# Mutating a minibinder against a TF-B3 domain-containing protein

The target is a TF-B3 domain-containing protein from Fagales, possibly just one domain of it: MEEETAAWILASMKNPNLLNELRKRETPQDLPPVQKLDGIIGQCSQLYEKVLTPSDTNSDLARLLFNTQFAVTSLLPLLNEDENPIDGIGVTVYDLNGKEFQMMFKFWASKYYVLTQGWMAFCRDHDISNKDIVKLQMFRHLKTRRLCFVISTVKTTN

The starting design is a 68-residue minibinder: QISLKELIRQAKELAKHFDDLDDFQKAFKEIIKQNNLLSLLFDPNSANEEDIEEELDALAFEFFEFRR

Predicted complex (target, then binder):
């Protein structure tokens, strides 16, 4: 164990690109690569998966609700000191083709985290309905330093 | 049986009769349970009990906040 770890460290020091590859490996179960985002994804959350509820796809409610425990443990650590979800944080959402959507990541009622103010546009563009699955990761954009998501959808309709 | 759109409309109307969010949240959850309306809000095959409770509380908050 000690020798295997030491050999890994030494190999990394001899090849700087290997260090970058090791860092990428620290985010398992990532979404498929988005070519537009190559080289610009910084700190990245674990993958979030949700089967969309009728409420998540309802145009009158117009928001995606996150599991609270996931948001607290996996999303909040990525926030900067000047980003306050109570006021709302503007985010750029990318689909797997690199198309951009602007949304708001927001904290509601001292308990709930949502994506809003653009979520329904994403749903319409992807023809999303309830029972469809979203898979997403939050990340820090290395060049713009904006808070971002990559969102993939899986159709489950018959 | 009512639609989700009608449920939303009726829930917002009901929320107007409450001054306290916690009281409305309890009433809303009781109405959903007593009237077997969970299937309007969740896929019974994919929802666990903790996720259902969280979603119901969030919905009640949304209806309460936007009841005006």
């Amino acid at each position: 164990m000690e020798e295997e770890t030491a050999a890994w460290i030494l190999a990394s020091m001899k090849n700087p690109n290997l260090l970058n590859e090791l860092r990428k490996r620290e985010t398992p179960q990532d979404l498929p690569p988005v070519q537009k985002l190559d080289g610009i994804i910084g700190q990245c959350s674990q993958l979030y998966e949700k089967v969309l509820t009728p409420s998540d796809t309802n145009s009158d409610l117009a928001r995606l609700l996150f599991n609270t425990q996931f948001a607290v443990t996996s999303l909040l650590p990525l926030l900067n000191e000047d980003e306050n979800p109570i006021d709302g944080i503007g985010v750029t959402v990318y689909d797997l083709n690199g198309k951009e959507f602007q949304m708001m990541f927001k904290f509601w009622a001292s308990k709930y985290y949502v994506l809003t103010q653009g979520w329904m546009a994403f749903c319409r563009d992807h023809d999303i309905s309830n029972k469809d699955i979203v898979k997403l990761q939050m990340f820090r954009h290395l060049k713009t330093r904006r808070l971002c998501f990559v969102i993939s959808t899986v159709k489950t309709t018959n | 049986q009512i639609s989700l759109k009608e449920l939303i409309r009726q829930a917002k109307e009901l929320a107007k009769h409450f001054d306290d969010l916690d009281d409305f949240q309890k009433a809303f959850k009781e109405i959903i349970k007593q009237n077997n309306l969970l299937s309007l809000l969740f896929d019974p095959n994919s929802a666990n009990e903790e996720d259902i409770e969280e979603e119901l509380d969030a919905l009640a908050f949304e209806f309460f906040e936007f009841r005006r």

The site spans target strands (K50, V51, L65, F66, W108, Y112, V114), helices (P54, S55, D56, T68, Q69) and loops (T53, N58, L61, R63, N67, A109). All structures and binding outcomes here come from a computational model, and none is measured. Each variant is made from and compared with the reference, the best design so far.

## D57G

Binder D57 lies in helix 4. The starting design has no reliable placement on the target, so its contacts are unknown. With glycine here, the variant comes out far ahead in the prediction and becomes the reference.

The G57 backbone hydrogen-bonds to target Y112. Glycine usually costs a helix some stability, but removing a charged side chain may let this helix approach the target more closely.

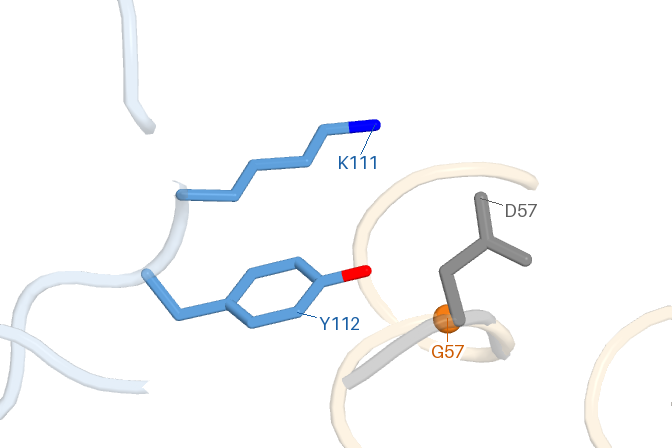
D57G near target K111 and Y112, with the old side chain gray, the new residue orange and target residues blue. In every panel, a dashed line is a polar contact in that particular model; the text counts only contacts that most of the models share.

## F61V

Binder F61, in helix 4, rests against target W108 and A109. Valine is predicted to destabilize the complex, so F61 stays.

V61 keeps the A109 contact and reaches target Y112 but loses W108. A small, branched side chain probably cannot replace an aromatic ring against the tryptophan.

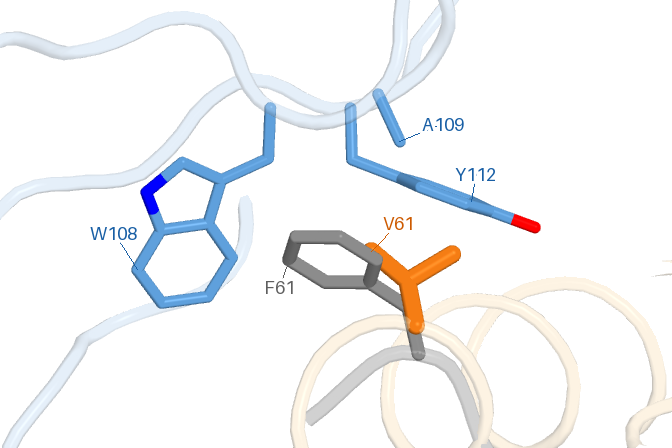
F61V with target W108, A109 and Y112.

## E55L

In helix 4, binder E55 forms salt bridges with target K50 and R63, lies against T53 and sits near the like-charged D56. The leucine variant falls far behind in the prediction and is dropped.

The binder no longer has a dependable position on the target. Pairing with the basic residues apparently outweighs any repulsion from target D56.

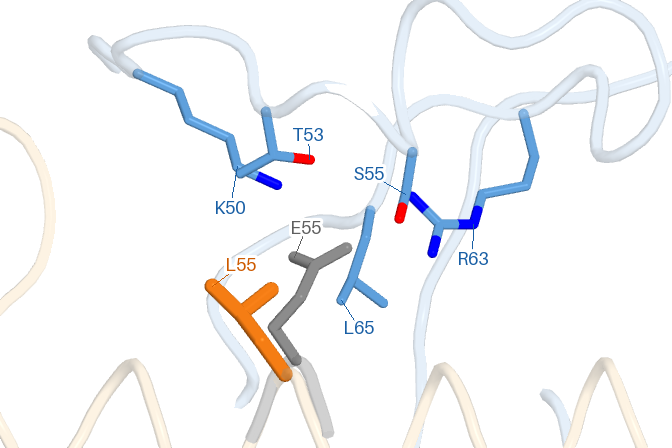
E55L laid onto the reference's pose, with target K50, T53, S55, R63 and L65.

## F63M

Binder F63, in helix 4, only grazes target L61. Methionine is predicted to stabilize the complex and is carried forward.

M63 makes similarly faint contact. Elsewhere, binder L59 settles against target L61, and binder E54 loses its hydrogen bond to target N67. The benefit may be indirect, with the flexible methionine letting the helix sit differently.

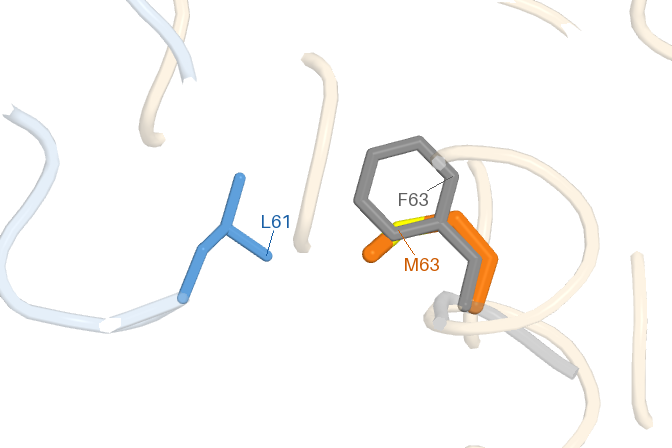
F63M beside target L61.

## E62S

Binder E62, in helix 4, lies against target L61, R63 and W108 and forms a salt bridge with R63. The prediction puts serine far behind, and E62 is retained.

S62 merely brushes target L61 and W108. Short and neutral, it gives up both packing and charge pairing, which likely explains the large penalty.

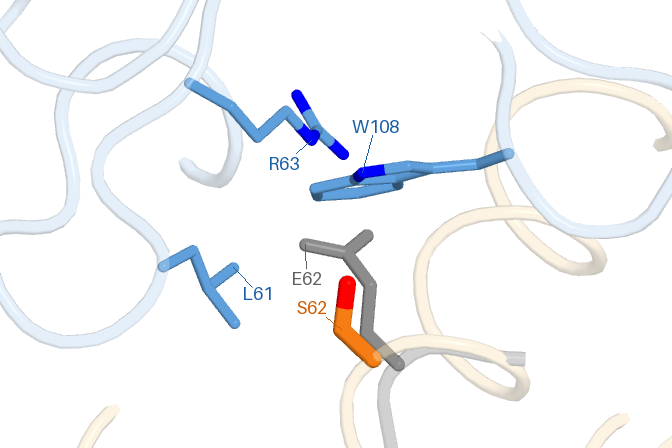
E62S with target L61, R63 and W108.

## K5N

Binder K5, in helix 1, has only marginal contact with target D60. Asparagine comes out ahead in the prediction and joins the reference.

N5 hydrogen-bonds to target N58. A well-placed amide seems more useful here than a long lysine loosely approaching an opposite charge.

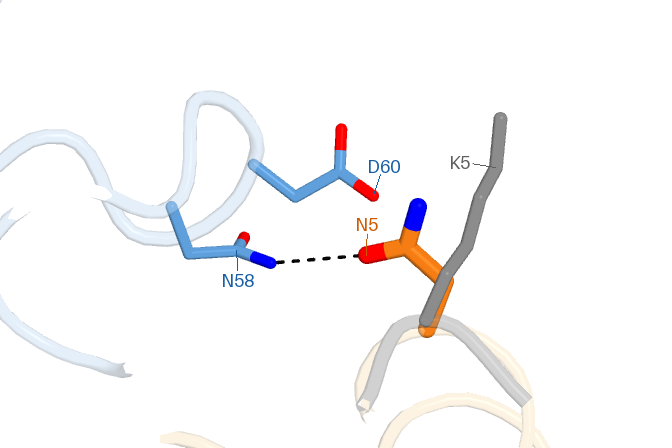
K5N with target N58 and D60.

## F42L

Binder F42, in a loop, leans on target T53. Leucine leaves the predicted stability of the complex about the same, and the reference stands.

L42 only skims target T53 and P54, and binder E55 loses its packing against target L65. These contacts appear to contribute little in this design.

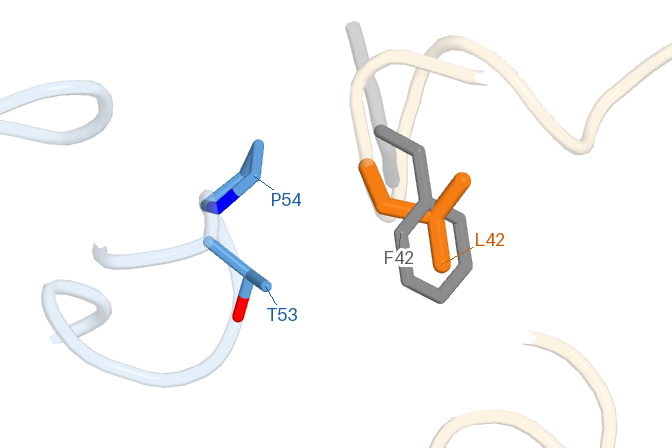
F42L with target T53 and P54.

## L41V

Binder L41, in helix 3, lightly touches target T53, P54 and S55. The valine variant comes out roughly level in the prediction and is not adopted.

V41 keeps the same light contacts, suggesting that neither side chain adds much at this edge of the interface.

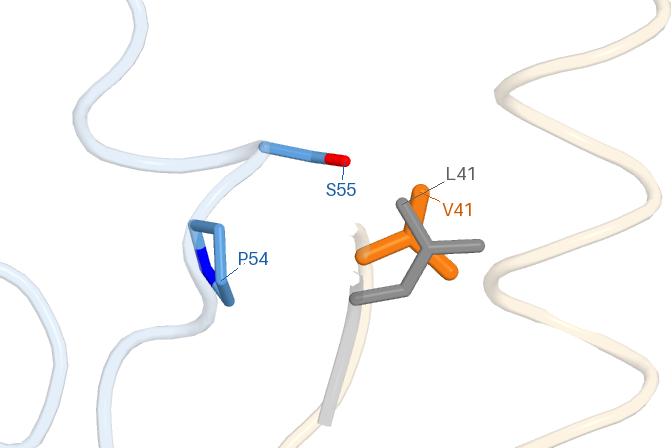
L41V with target P54 and S55.

## L4F, F42L and A58L

Binder L4 in helix 1 contacts target P54 and N58, the loop residue F42 contacts target T53, and A58 in helix 4 contacts target L65 and Y112. Together, the mutations are predicted to stabilize the complex, and all three enter the reference.

F4 adds packing against target S55, while L42 only brushes target T53 and P54. L58 keeps alanine's contacts, extends to target R63 and makes a backbone hydrogen bond to target Y112. Binder S46 and F66 now rest on target V51 and L61, respectively, and binder D51 hydrogen-bonds to target N67. Packing is lost between binder I8 and target L61, and between binder E54 and target N67 and Y112.

Larger hydrophobic side chains at positions 4 and 58 plausibly fill the interface better. F42L was neutral alone, but neither of the other mutations is isolated, so the credit belongs to the combination.

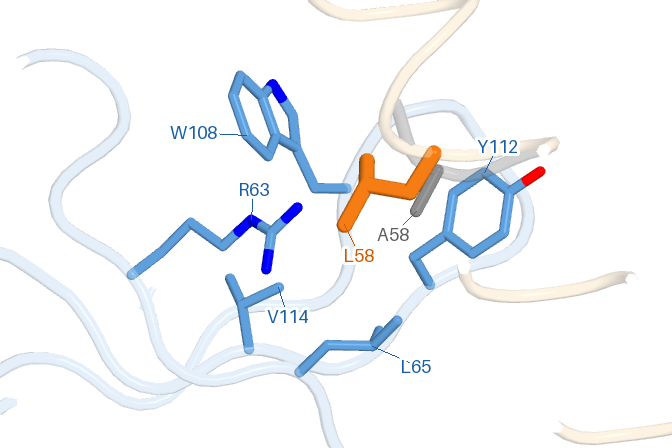
A58L with target R63, L65, W108, Y112 and V114.

## L58N

Binder L58 sits against target R63, L65 and Y112. Asparagine, similar in size but polar, comes out behind in the prediction, so leucine remains.

N58 on the binder keeps the L65 and Y112 contacts and hydrogen-bonds to target W108, but loses R63. Binder E55 trades its salt bridge with target K50 for a hydrogen bond to target S55, and the recently gained contacts of binder S46 and D51 disappear. New hydrogen bonds probably do not repay these losses and the cost of burying an amide in a largely hydrophobic patch.

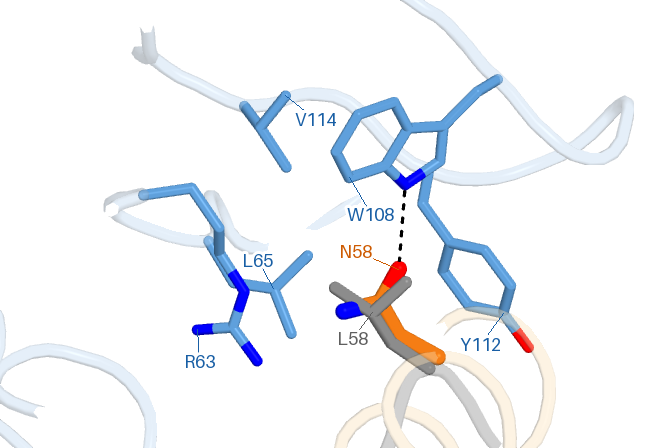
L58N with target R63, L65, W108, Y112 and V114.

## I8L, Q10R and F61W

In binder helix 1, I8 grazes target N58 and L61, while Q10 has no lasting target contact. Binder F61 rests on target W108 and A109. The combination is predicted to leave the complex about as stable as before and is set aside.

Each new residue keeps its predecessor's contact pattern, and binder E55 gains a hydrogen bond to target T53. Position 61 seems to tolerate another aromatic ring, though offsetting effects cannot be excluded.

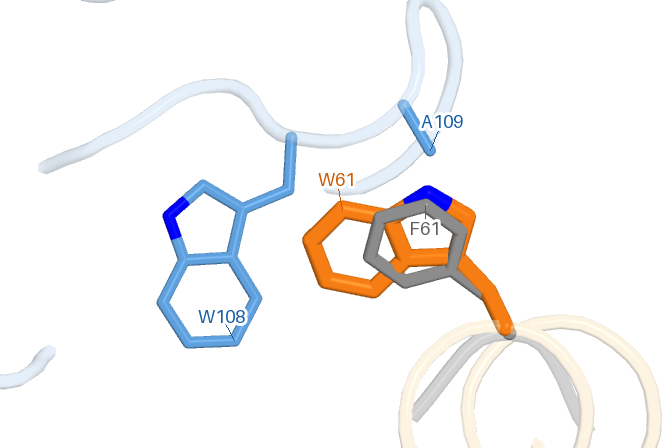
F61W with target W108 and A109.

## E55L in the current reference

Binder E55 now pairs with target K50 and lies against T53 and L65, still near D56. Leucine is predicted to destabilize the complex greatly and is rejected.

Once again, no reliable binding arrangement emerges. The intervening gains apparently do not remove the dependence on this glutamate.

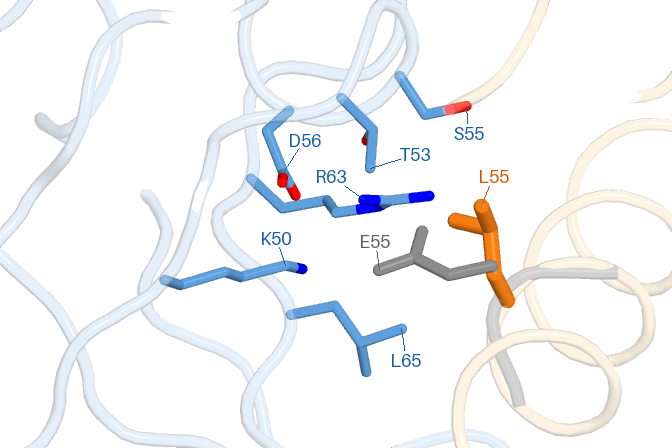
E55L laid onto the reference's pose, with target K50, T53, S55, D56, R63 and L65.

## E62F

Binder E62 contacts target L61 and forms a salt bridge with R63. Phenylalanine lands far behind in the prediction, leaving the reference unchanged.

F62 packs against target L61 and W108, but the salt bridge is gone, and binder F66 loses target L61. Binder E50 and E55 gain hydrogen bonds to target N67 and T53, respectively, and binder E54 meets target Y112. Since both small and bulky neutral replacements fare badly, charge is probably what matters most here.

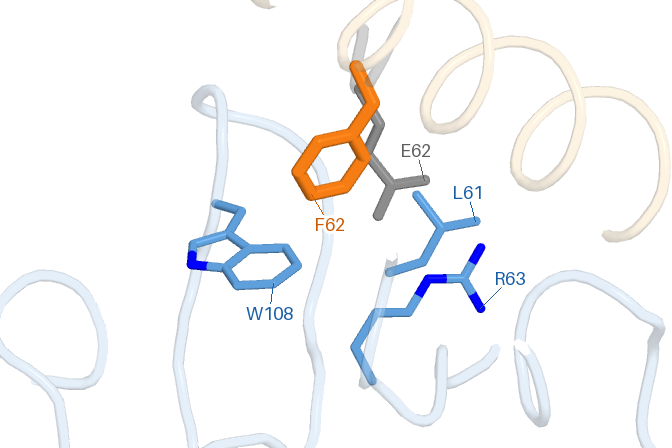
E62F with target L61, R63 and W108.

## N5G, E55Q and F61M

Binder N5 hydrogen-bonds to target N58, E55 pairs with target K50, and F61 lies on target W108 and A109. Changing all three is predicted to destabilize the complex severely, and none is kept.

The variant cannot be placed on the target with confidence. Losing the charge at position 55 would fit the E55L results, but the other mutations may share the blame.

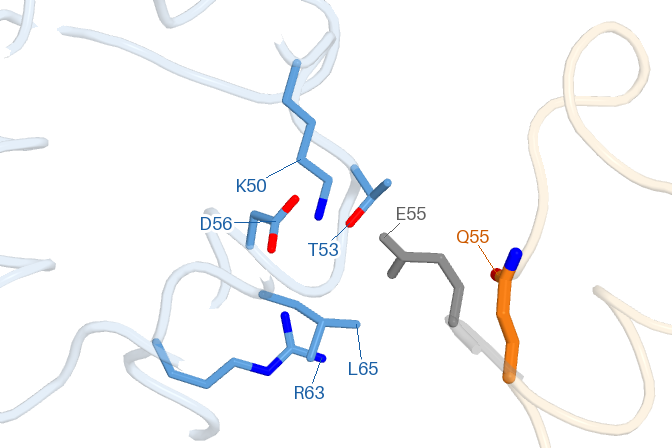
E55Q with target K50, T53, D56, R63 and L65.

## E62D

This mutation shortens binder E62, the partner of target L61 and R63, while preserving its charge. The variant comes out behind in the prediction, so glutamate stays.

D62 keeps the packing and the salt bridge, but binder N5 loses its hydrogen bond to target N58. The penalty is smaller than for the neutral replacements, and may reflect the binder shifting to accommodate a shorter reach.

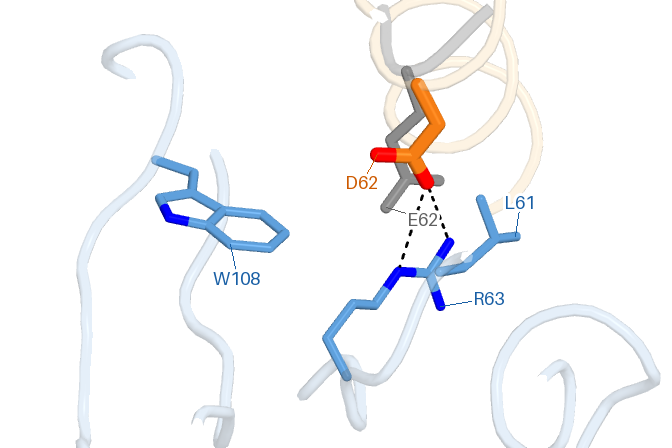
E62D with target L61, R63 and W108.

## L40W

Binder L40, in helix 3, just reaches target P54. Tryptophan is predicted to destabilize the complex and is discarded.

W40 touches target P54 just as lightly, so the contacts do not explain the result.

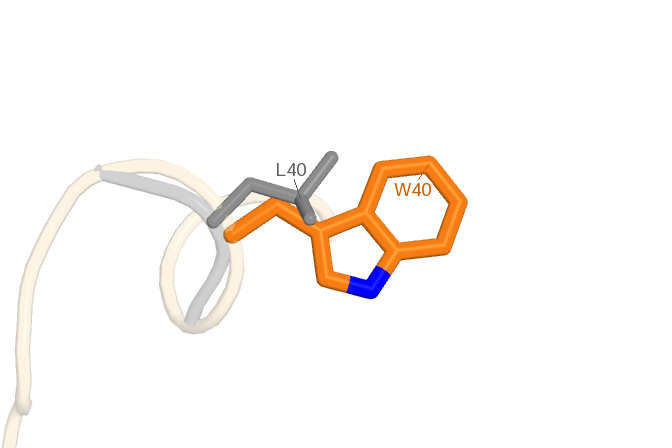
L40W, with no target residue close enough to be drawn.

## A27V

Binder A27, in helix 2, makes no persistent contact with the target. Valine roughly ties with the reference in the prediction, and alanine stays.

V27 does not engage the target either, which probably accounts for the lack of change.

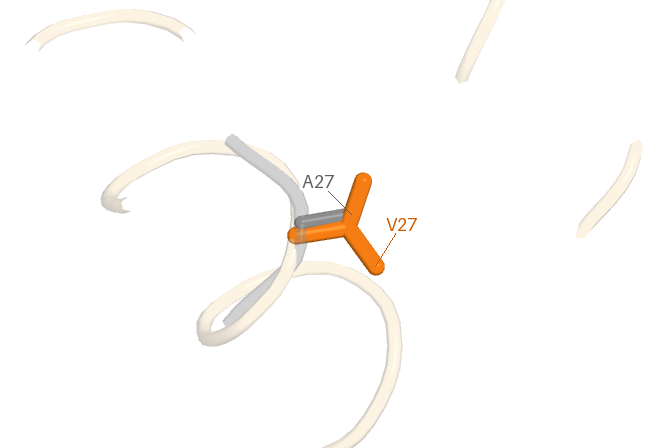
A27V, with no target residue near enough to show.

## N5A, L41P and S46G

Binder N5 hydrogen-bonds to target N58, L41 skims target T53 and P54, and the loop residue S46 rests on target V51. This variant comes out far behind in the prediction and is not carried forward.

A5 and G46 have no lasting target contacts, and binder F66 loses target L61. P41 settles against target P54, and binder E55 gains a hydrogen bond to target T53. The lost contacts, or proline distorting helix 3, could be responsible, but the effects cannot be separated.

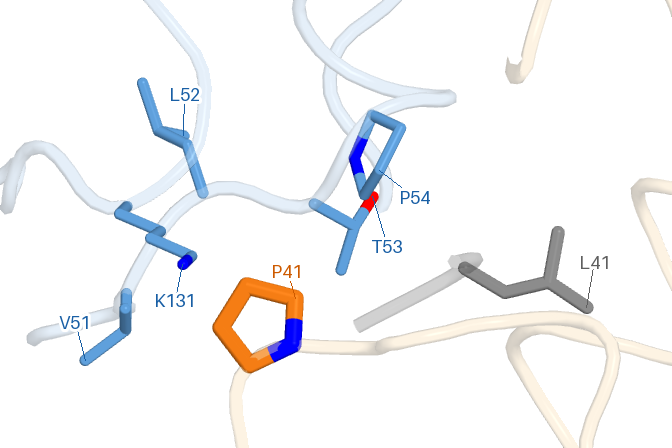
L41P, with the old binder laid onto the new pose, near target V51, L52, T53, P54 and K131.

## The resulting design

The best design carries L4F, K5N, F42L, D57G, A58L and F63M: QISFNELIRQAKELAKHFDDLDDFQKAFKEIIKQNNLLSLLLDPNSANEEDIEEELGLLAFEMFEFRR

It comes out far ahead of the start in the prediction, and its interface is modelled with confidence.

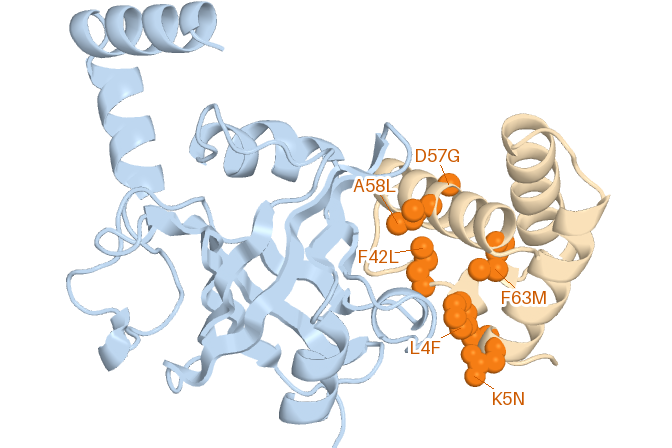
The whole final complex, with the target pale blue, the binder pale orange and side chains that differ from the start as orange spheres.

## What this target wants from a binder

The predictions favor an interface carried by binder helix 4, with acidic residues flanking a hydrophobic center. Glutamates at 55 and 62 pair with target K50 and R63. Between them, leucine at 58 covers target R63, L65 and Y112, and an aromatic ring at 61 meets target W108 and A109. Glycine is strongly preferred to aspartate at 57, and methionine does better than phenylalanine at 63.

Around this center, the predictions favor asparagine at 5 for its hydrogen bond to target N58. Supporting contacts, not tested individually, link binder F4 to target P54, S55 and N58, and binder S46, D51, E54 and F66 to target V51, N67, T68 and L61, respectively.

Above all, the predictions argue against removing the charge at binder position 55 or 62. They also disfavor a shorter acid at 62, asparagine at 58, valine at 61 and tryptophan at 40. The conservative mutations tried at 27, 41 and 42 make little difference to predicted binding.